The starting design is a 92-residue minibinder whose four helices sit against a beta-galactosidase C-terminal domain-containing protein from Thermus.

Target sequence: MRLLALALALLSSALAQGIPQVRELSERELYWFLVNRTQEVRVVGLPPASLGEALKGKRLTLVLGREAPPRWAQGARVHRLGGTPLSGWFLLADGRFFVGPKGGGYVVVESPEVVAVVWGHLAAALGAVR

Starting design: SSKRAKTLIEILKKVPDVDQDEAIKEAKDLLKKEGADFSAKELKEVLRAYVEEMKDPKKKEKLEKYVDFIDDVVDFFSDNAKNIEEAKKKNN

All structures and binding outcomes described here are computed, not measured.

The binder's second and third helices meet the target's leucine-rich N-terminal helix. Its long fourth helix runs from target I19, past the strand residues F90, F98 and V109, to the loop at 81–89 and the helix around A125. Each design is made from the current lead, the best so far, which at first is the starting design.

Following D68Y, how does predicted binding compare with the current lead? It is comparable. Binder D68, in the fourth helix, only grazes target K102, and tyrosine does the same. The ring finds no real surface to cover, and the mutation is not kept.

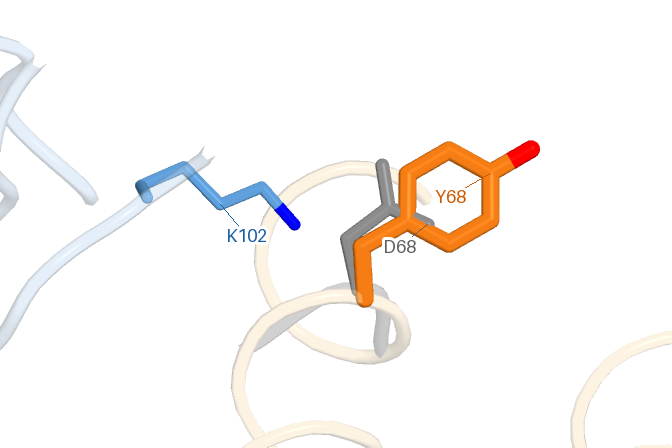
D68Y beside target K102, with the old side chain in gray, the new one in orange and target residues in blue. Each close-up shows one of several predicted models, with close polar atoms joined by dashes; the description keeps to bonds found in a majority of the models.

Does D79F reduce predicted binding? No, binding holds. Aspartate and phenylalanine alike just brush target S87 from the fourth helix. A large hydrophobic group probably adds little so far out on the rim, and D79 stays.

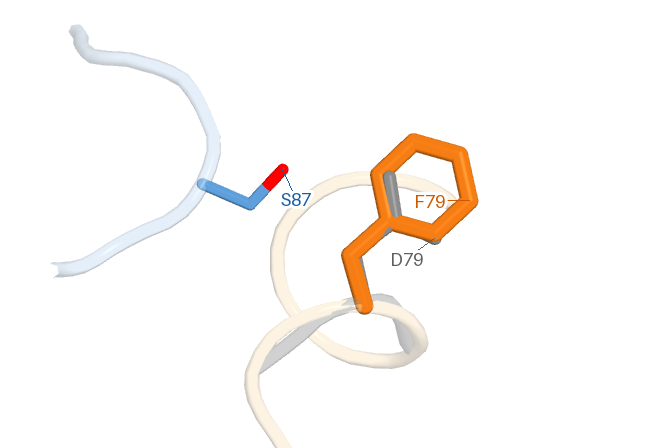
D79F near target S87.

How does a design with L47F, Y66S, F69M and E86N compare in predicted affinity? It falls far short of the current lead. Binder Y66 hydrogen-bonds to the backbone of target L10 and lies against L10, A14, I19, P20, V22 and V114, whereas serine reaches only L10. N86 loses the glutamate's hydrogen bond to target G83, and the whole pose shifts. F47 gains packing on the target's N-terminal helix and M69 keeps the phenylalanine's partners, so the missing tyrosine ring is the likeliest cause, though it is not tested alone.

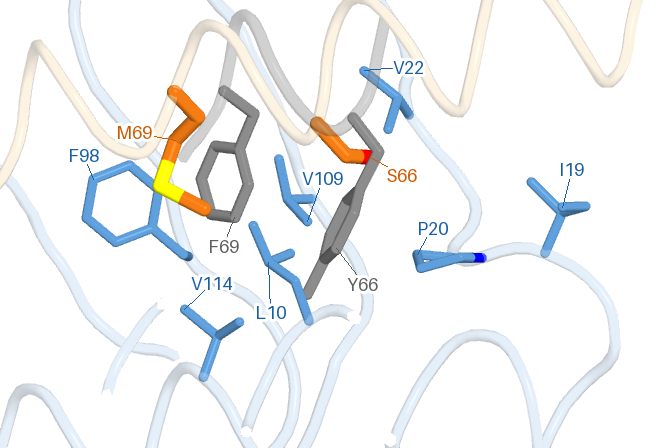
Y66S and F69M with target L10, I19, P20, V22, F98, V109 and V114.

If only predicted improvements are worth keeping, does A27Y qualify? It doesn't; binding is flat. In the second helix, binder A27 touches target L8, and tyrosine adds L4 and a hydrogen bond to the backbone of A5. Binder Q20 and L31 meanwhile lose contact with target L15 and R2, respectively, which may offset the gain.

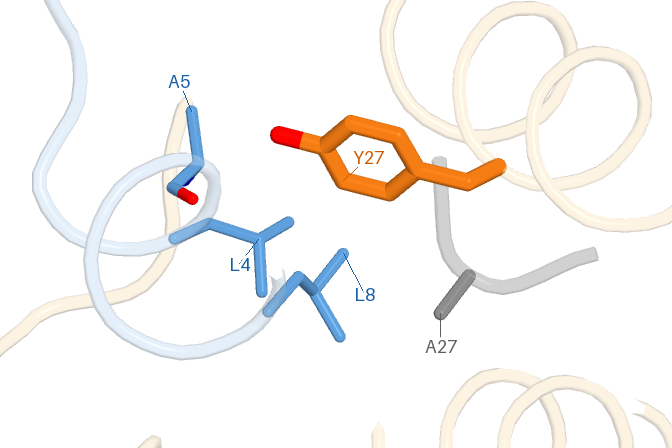
A27Y with target L4, A5 and L8.

Where does a design with K62A, L63I, F76V and A87L rank in predicted binding? Below the current lead. Among these fourth-helix positions, A62 loses the lysine's hydrogen bond to the backbone of target I19. F76 spans target V44, G88, W89 and F90, but valine reaches only F90. I63 picks up target L11, and L87 trades A125 for L126. The smaller side chains at 62 and 76 plausibly share the cost.

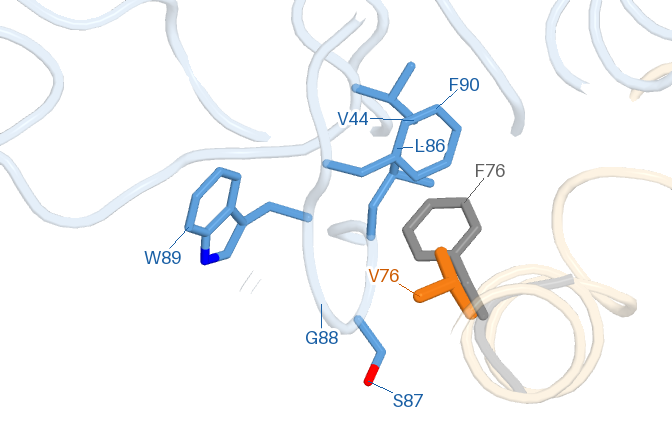
F76V with target V44 and the stretch from L86 to F90.

Could N80F weaken the predicted interaction? Yes, it likely does. Binder N80 rests on the target loop at L86 and S87 and hydrogen-bonds to the S87 backbone. Phenylalanine reaches a broader hydrophobic patch of target V63, L81, L86, L122 and A125, but cannot make that bond. A polar fit to the loop seems to be worth more here than extra burial.

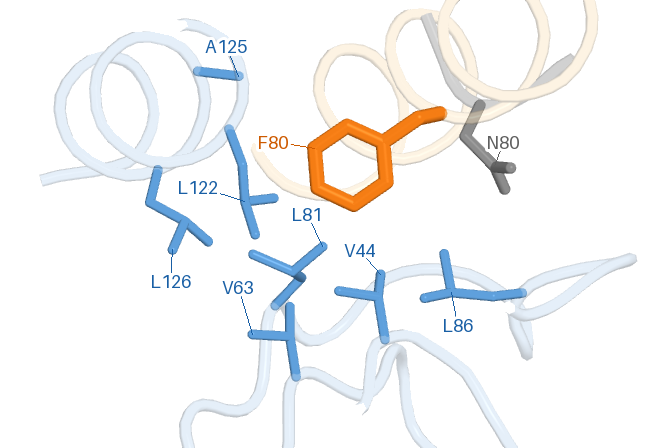
N80F among target V63, L81, L86, L122 and A125.

Following L31E, how does predicted binding compare with the current lead? It is better, and this design becomes the current lead. In the second helix, binder L31 lies against target R2, L4 and A5, while glutamate keeps only L4. The binder's first helix now meets the target's N-terminal helix, with binder L8 on target L4 and binder L12 on target L8 and L11. The gain may come from this resettling, since the glutamate forms no salt bridge and its own contacts do not explain it.

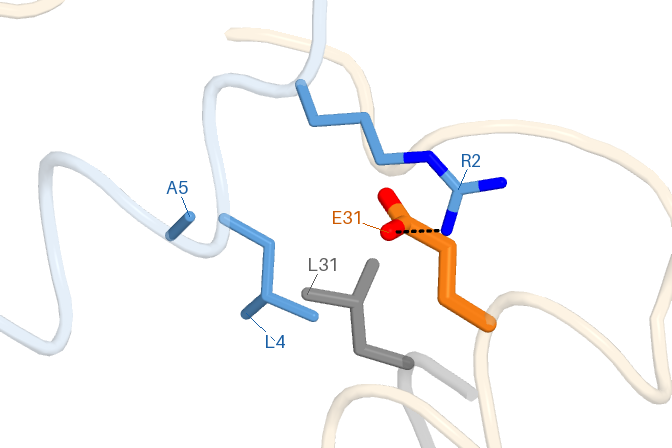
L31E with target R2, L4 and A5.

Does the combination of S39G, L47I, F76L and S78K reduce predicted binding? Yes, it does. Leucine at binder position 76 keeps target G88 and F90 but lets go of V44 and W89. G39 and I47 lose marginal contacts with the target's N-terminal helix, while K78 touches target L3 as serine does. Suspicion again falls on losing the broad ring of F76, although the other mutations may contribute.

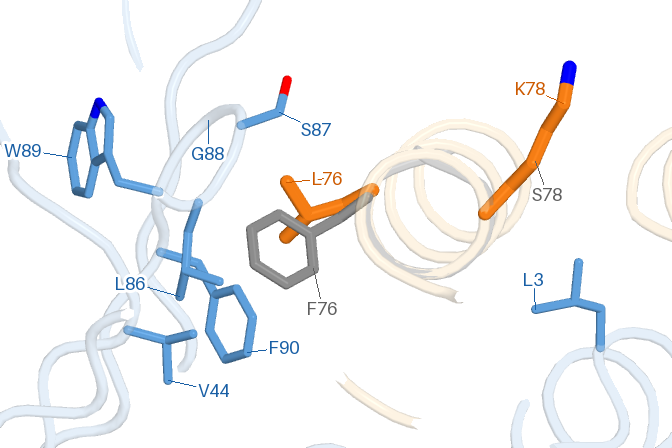
F76L and S78K with target L3, V44 and L86 through F90.

How does a design with V18G, Q20E, N83S and K88F compare in predicted affinity? It matches the current lead closely and is not kept. Binder position 18, in a loop, has no lasting target contact either way, and E20 stays on target S12. Late in the fourth helix, S83 keeps a hydrogen bond to target T84 but loses the asparagine's bonds to the loop backbone. F88 covers target A124 and A125, as lysine does. Small gains and losses could be cancelling.

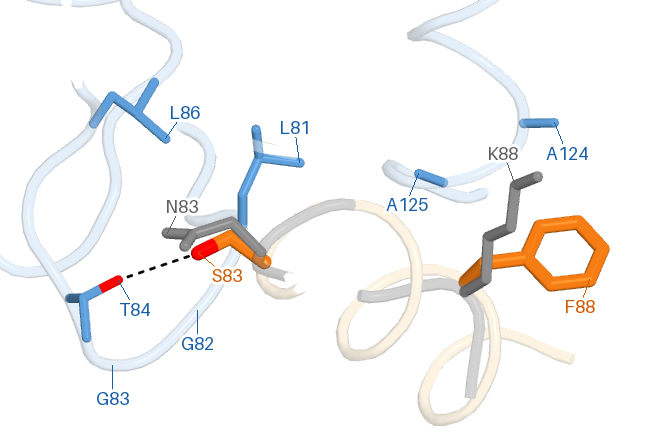
N83S and K88F with target L81 through T84, L86, A124 and A125.

Does the set V15L, F77E, N83D and K88F qualify as a predicted improvement? It qualifies; binding goes up, and all four mutations join E31 in the current lead. Binder F77 lies among target M1, L6, V118, H121 and L122. Glutamate keeps L6, adds L3, forms a salt bridge with R2 and hydrogen-bonds to H121, so a site that looks hydrophobic also offers partners for an acid.

D83 retains a hydrogen bond to target T84, F88 covers target A124 and A125, and the binder's loop residue L15 touches target S12 while losing the valine's contact with target L15. The new polar pairing at 77 is an appealing explanation, but no design isolates it.

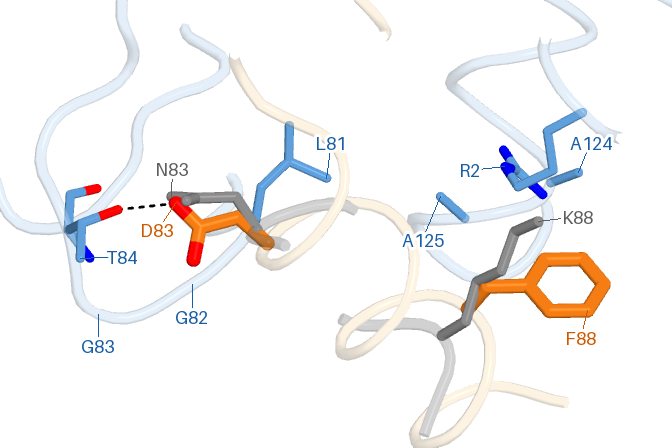
N83D and K88F with target R2, L81 through T84, A124 and A125.

Where does L63K rank in predicted binding? Far below the current lead. Binder L63, early in the fourth helix, rests on target I19. Lysine still touches I19, so contact alone does not explain the drop. It probably brings a charge into a hydrophobic spot near target L11 and L15. Farther along, binder D68 also loses a hydrogen bond to target K102.

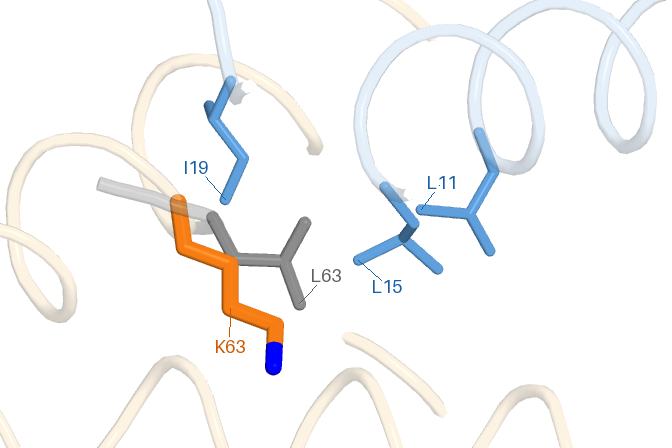
L63K with target L11, L15 and I19.

Could E85D weaken the predicted interaction? Unlikely; it should stay similar. Binder E85, late in the fourth helix, makes only a glancing contact with target R2, and the shorter aspartate makes none. Little appears to depend on it, and E85 stays.

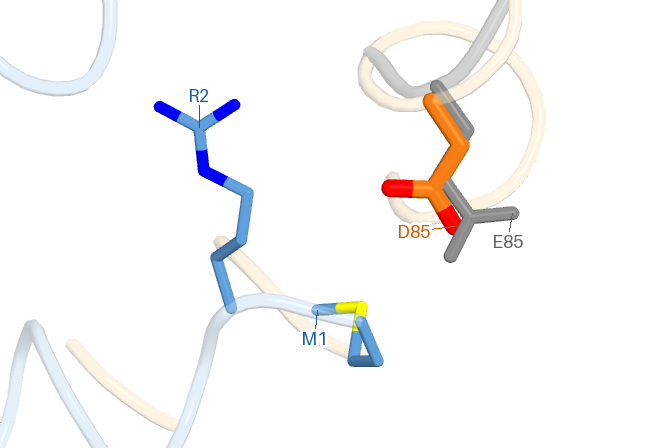
E85D near target M1 and R2.

Following E31D, D37W, F69V and V73I, how does predicted binding compare with the current lead? It is far worse. The binder's loop residue D37 hydrogen-bonds to the backbone of target M1, whereas tryptophan finds no stable partner. V69 keeps target F98 and V109 but trades V114 for V22. D31 and I73 touch the same target residues as their predecessors. The lost bond and the smaller side chain at 69 are both plausible causes, and their effects cannot be separated.

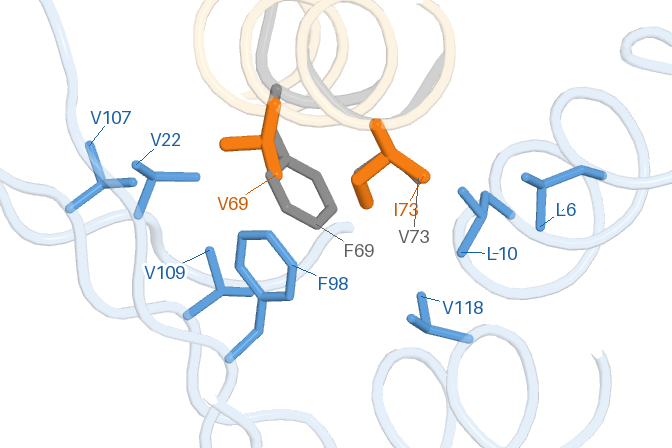
V73I and F69V with target L6, L10, V22, F98, V109 and V118.

Does the combination of D72Q, F76L, N80D and F88Y reduce predicted binding? Yes, it does. Q72 gives up the salt bridge to target K102 for a hydrogen bond to the backbone of P101. L76 holds only target G88, and Y88 is left skimming A124. D80 still hydrogen-bonds to target S87, but binder E77 loses its bond to H121. Every design that shrinks F76 has scored below its lead, though always with other mutations present.

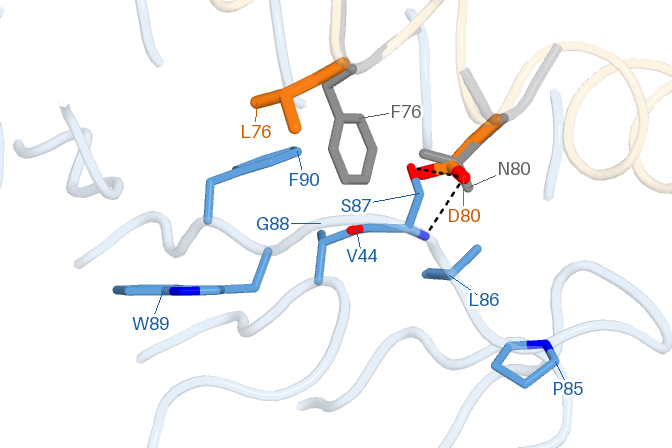
F76L and N80D with target V44 and P85 through F90.

How does D37E compare in predicted affinity? It matches the current lead closely. The longer acid rests against target M1 in place of hydrogen-bonding to its backbone. That particular bond therefore seems dispensable, at least when an acid remains in this binder loop. D37 is retained.

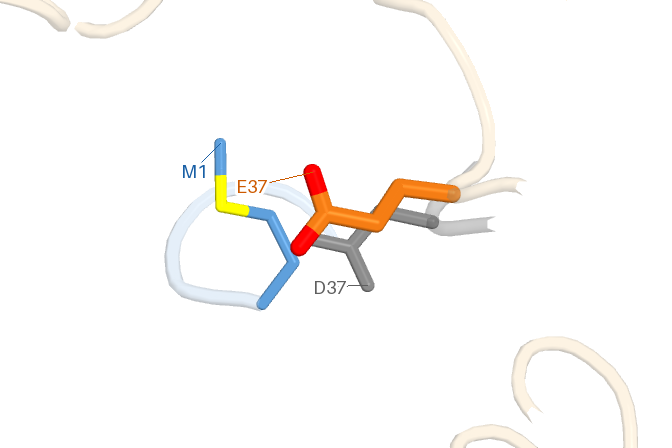
D37E beside target M1.

Does F88Y by itself qualify as a predicted improvement? It doesn't; binding is flat. Either ring covers target A124 and A125, and the added hydrogen bond to A125 runs between backbones, without involving the hydroxyl. F88 stays, and this mutation alone is unlikely to explain the loss in the earlier design containing it.

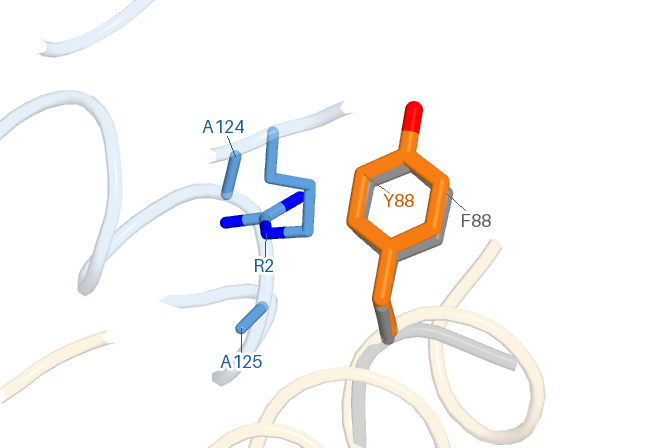
F88Y with target R2, A124 and A125.

Where does a design with E31D, Y50V, E77D and D79I rank in predicted binding? Far below the current lead. D77 preserves the pairing with target R2 and H121, and I79 remains on the fringe near S87. However, D31 loses target L4, and valine in the third helix cannot reach target L11 as Y50 does. Binder L12, L15 and P16 also lose contacts along that target helix, which suggests a loosened grip there, with no single mutation clearly responsible.

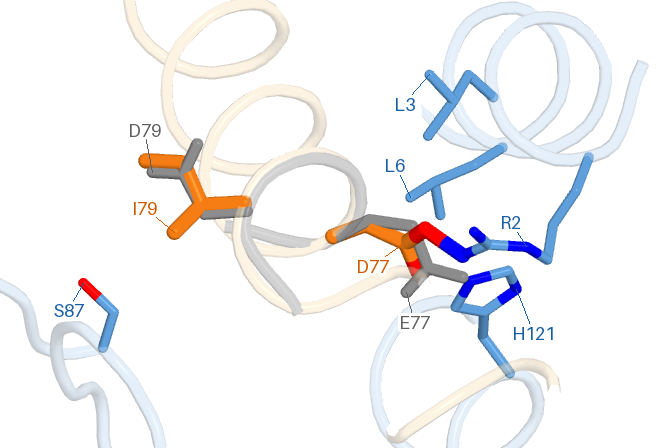
E77D and D79I with target R2, L3, L6, S87 and H121.

Could L43I weaken the predicted interaction? Unlikely; it should stay similar. Both side chains pack from the binder's third helix against target L3 and L4. A hydrophobic residue of this size appears sufficient whatever its branching, and L43 stays.

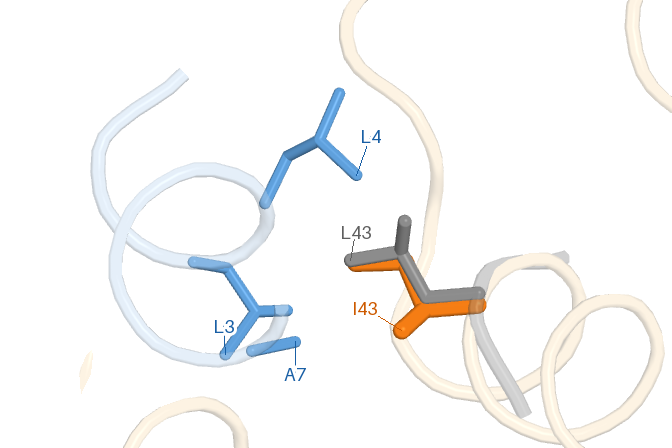
L43I with target L3, L4 and A7.

Following S78A, how does predicted binding compare with the current lead? It is comparable. Serine and alanine both touch target L3 from the fourth helix, and the hydroxyl makes no hydrogen bond to the target, so removing it probably costs little. The mutation is not kept.

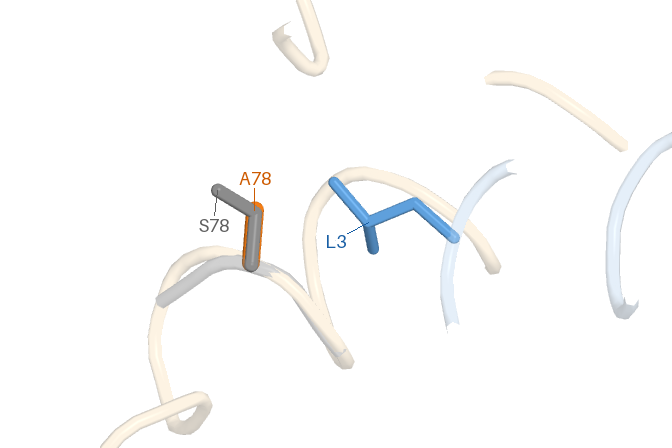
S78A beside target L3.

The best design overall carries V15L, L31E, F77E, N83D and K88F. It is predicted to bind far better than the starting design, and its interface is modelled with confidence.

Final design: SSKRAKTLIEILKKLPDVDQDEAIKEAKDLEKKEGADFSAKELKEVLRAYVEEMKDPKKKEKLEKYVDFIDDVVDFESDNAKDIEEAFKKNN

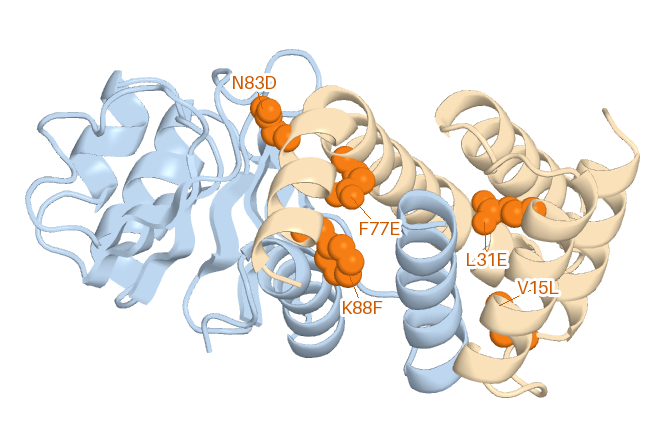
The final complex, with the target in pale blue, the binder in pale orange and side chains that differ from the start as orange spheres.

For this target, the predictions favor a hydrophobic grip on the N-terminal helix and the neighboring strands. The clearest single requirement is a nonpolar side chain at binder position 63, against target I19. Evidence from combined mutations also favors large aromatic residues at binder positions 50 (on target L11), 66 (between L10 and P20), 69 (on F98 and V109) and 76 (on V44 and F90). Binder I70 and V73 fill in along target L10, though their individual worth is untested.

Around that core, the predictions favor selected polar residues. Glutamate outperforms leucine at binder position 31, and asparagine outperforms phenylalanine at 80, where it bonds to target S87. The best design also pairs binder E77 with target R2 and H121, D72 with K102, and D83 with T84, each supported only by combined mutations.

The predictions argue against lysine at binder position 63, a bulky hydrophobic group at 80, and shrinking the aromatic core. Larger rings at 27, 68 and 79 bring no predicted gain, and conservative swaps at 37, 43, 78, 85 and 88 change little.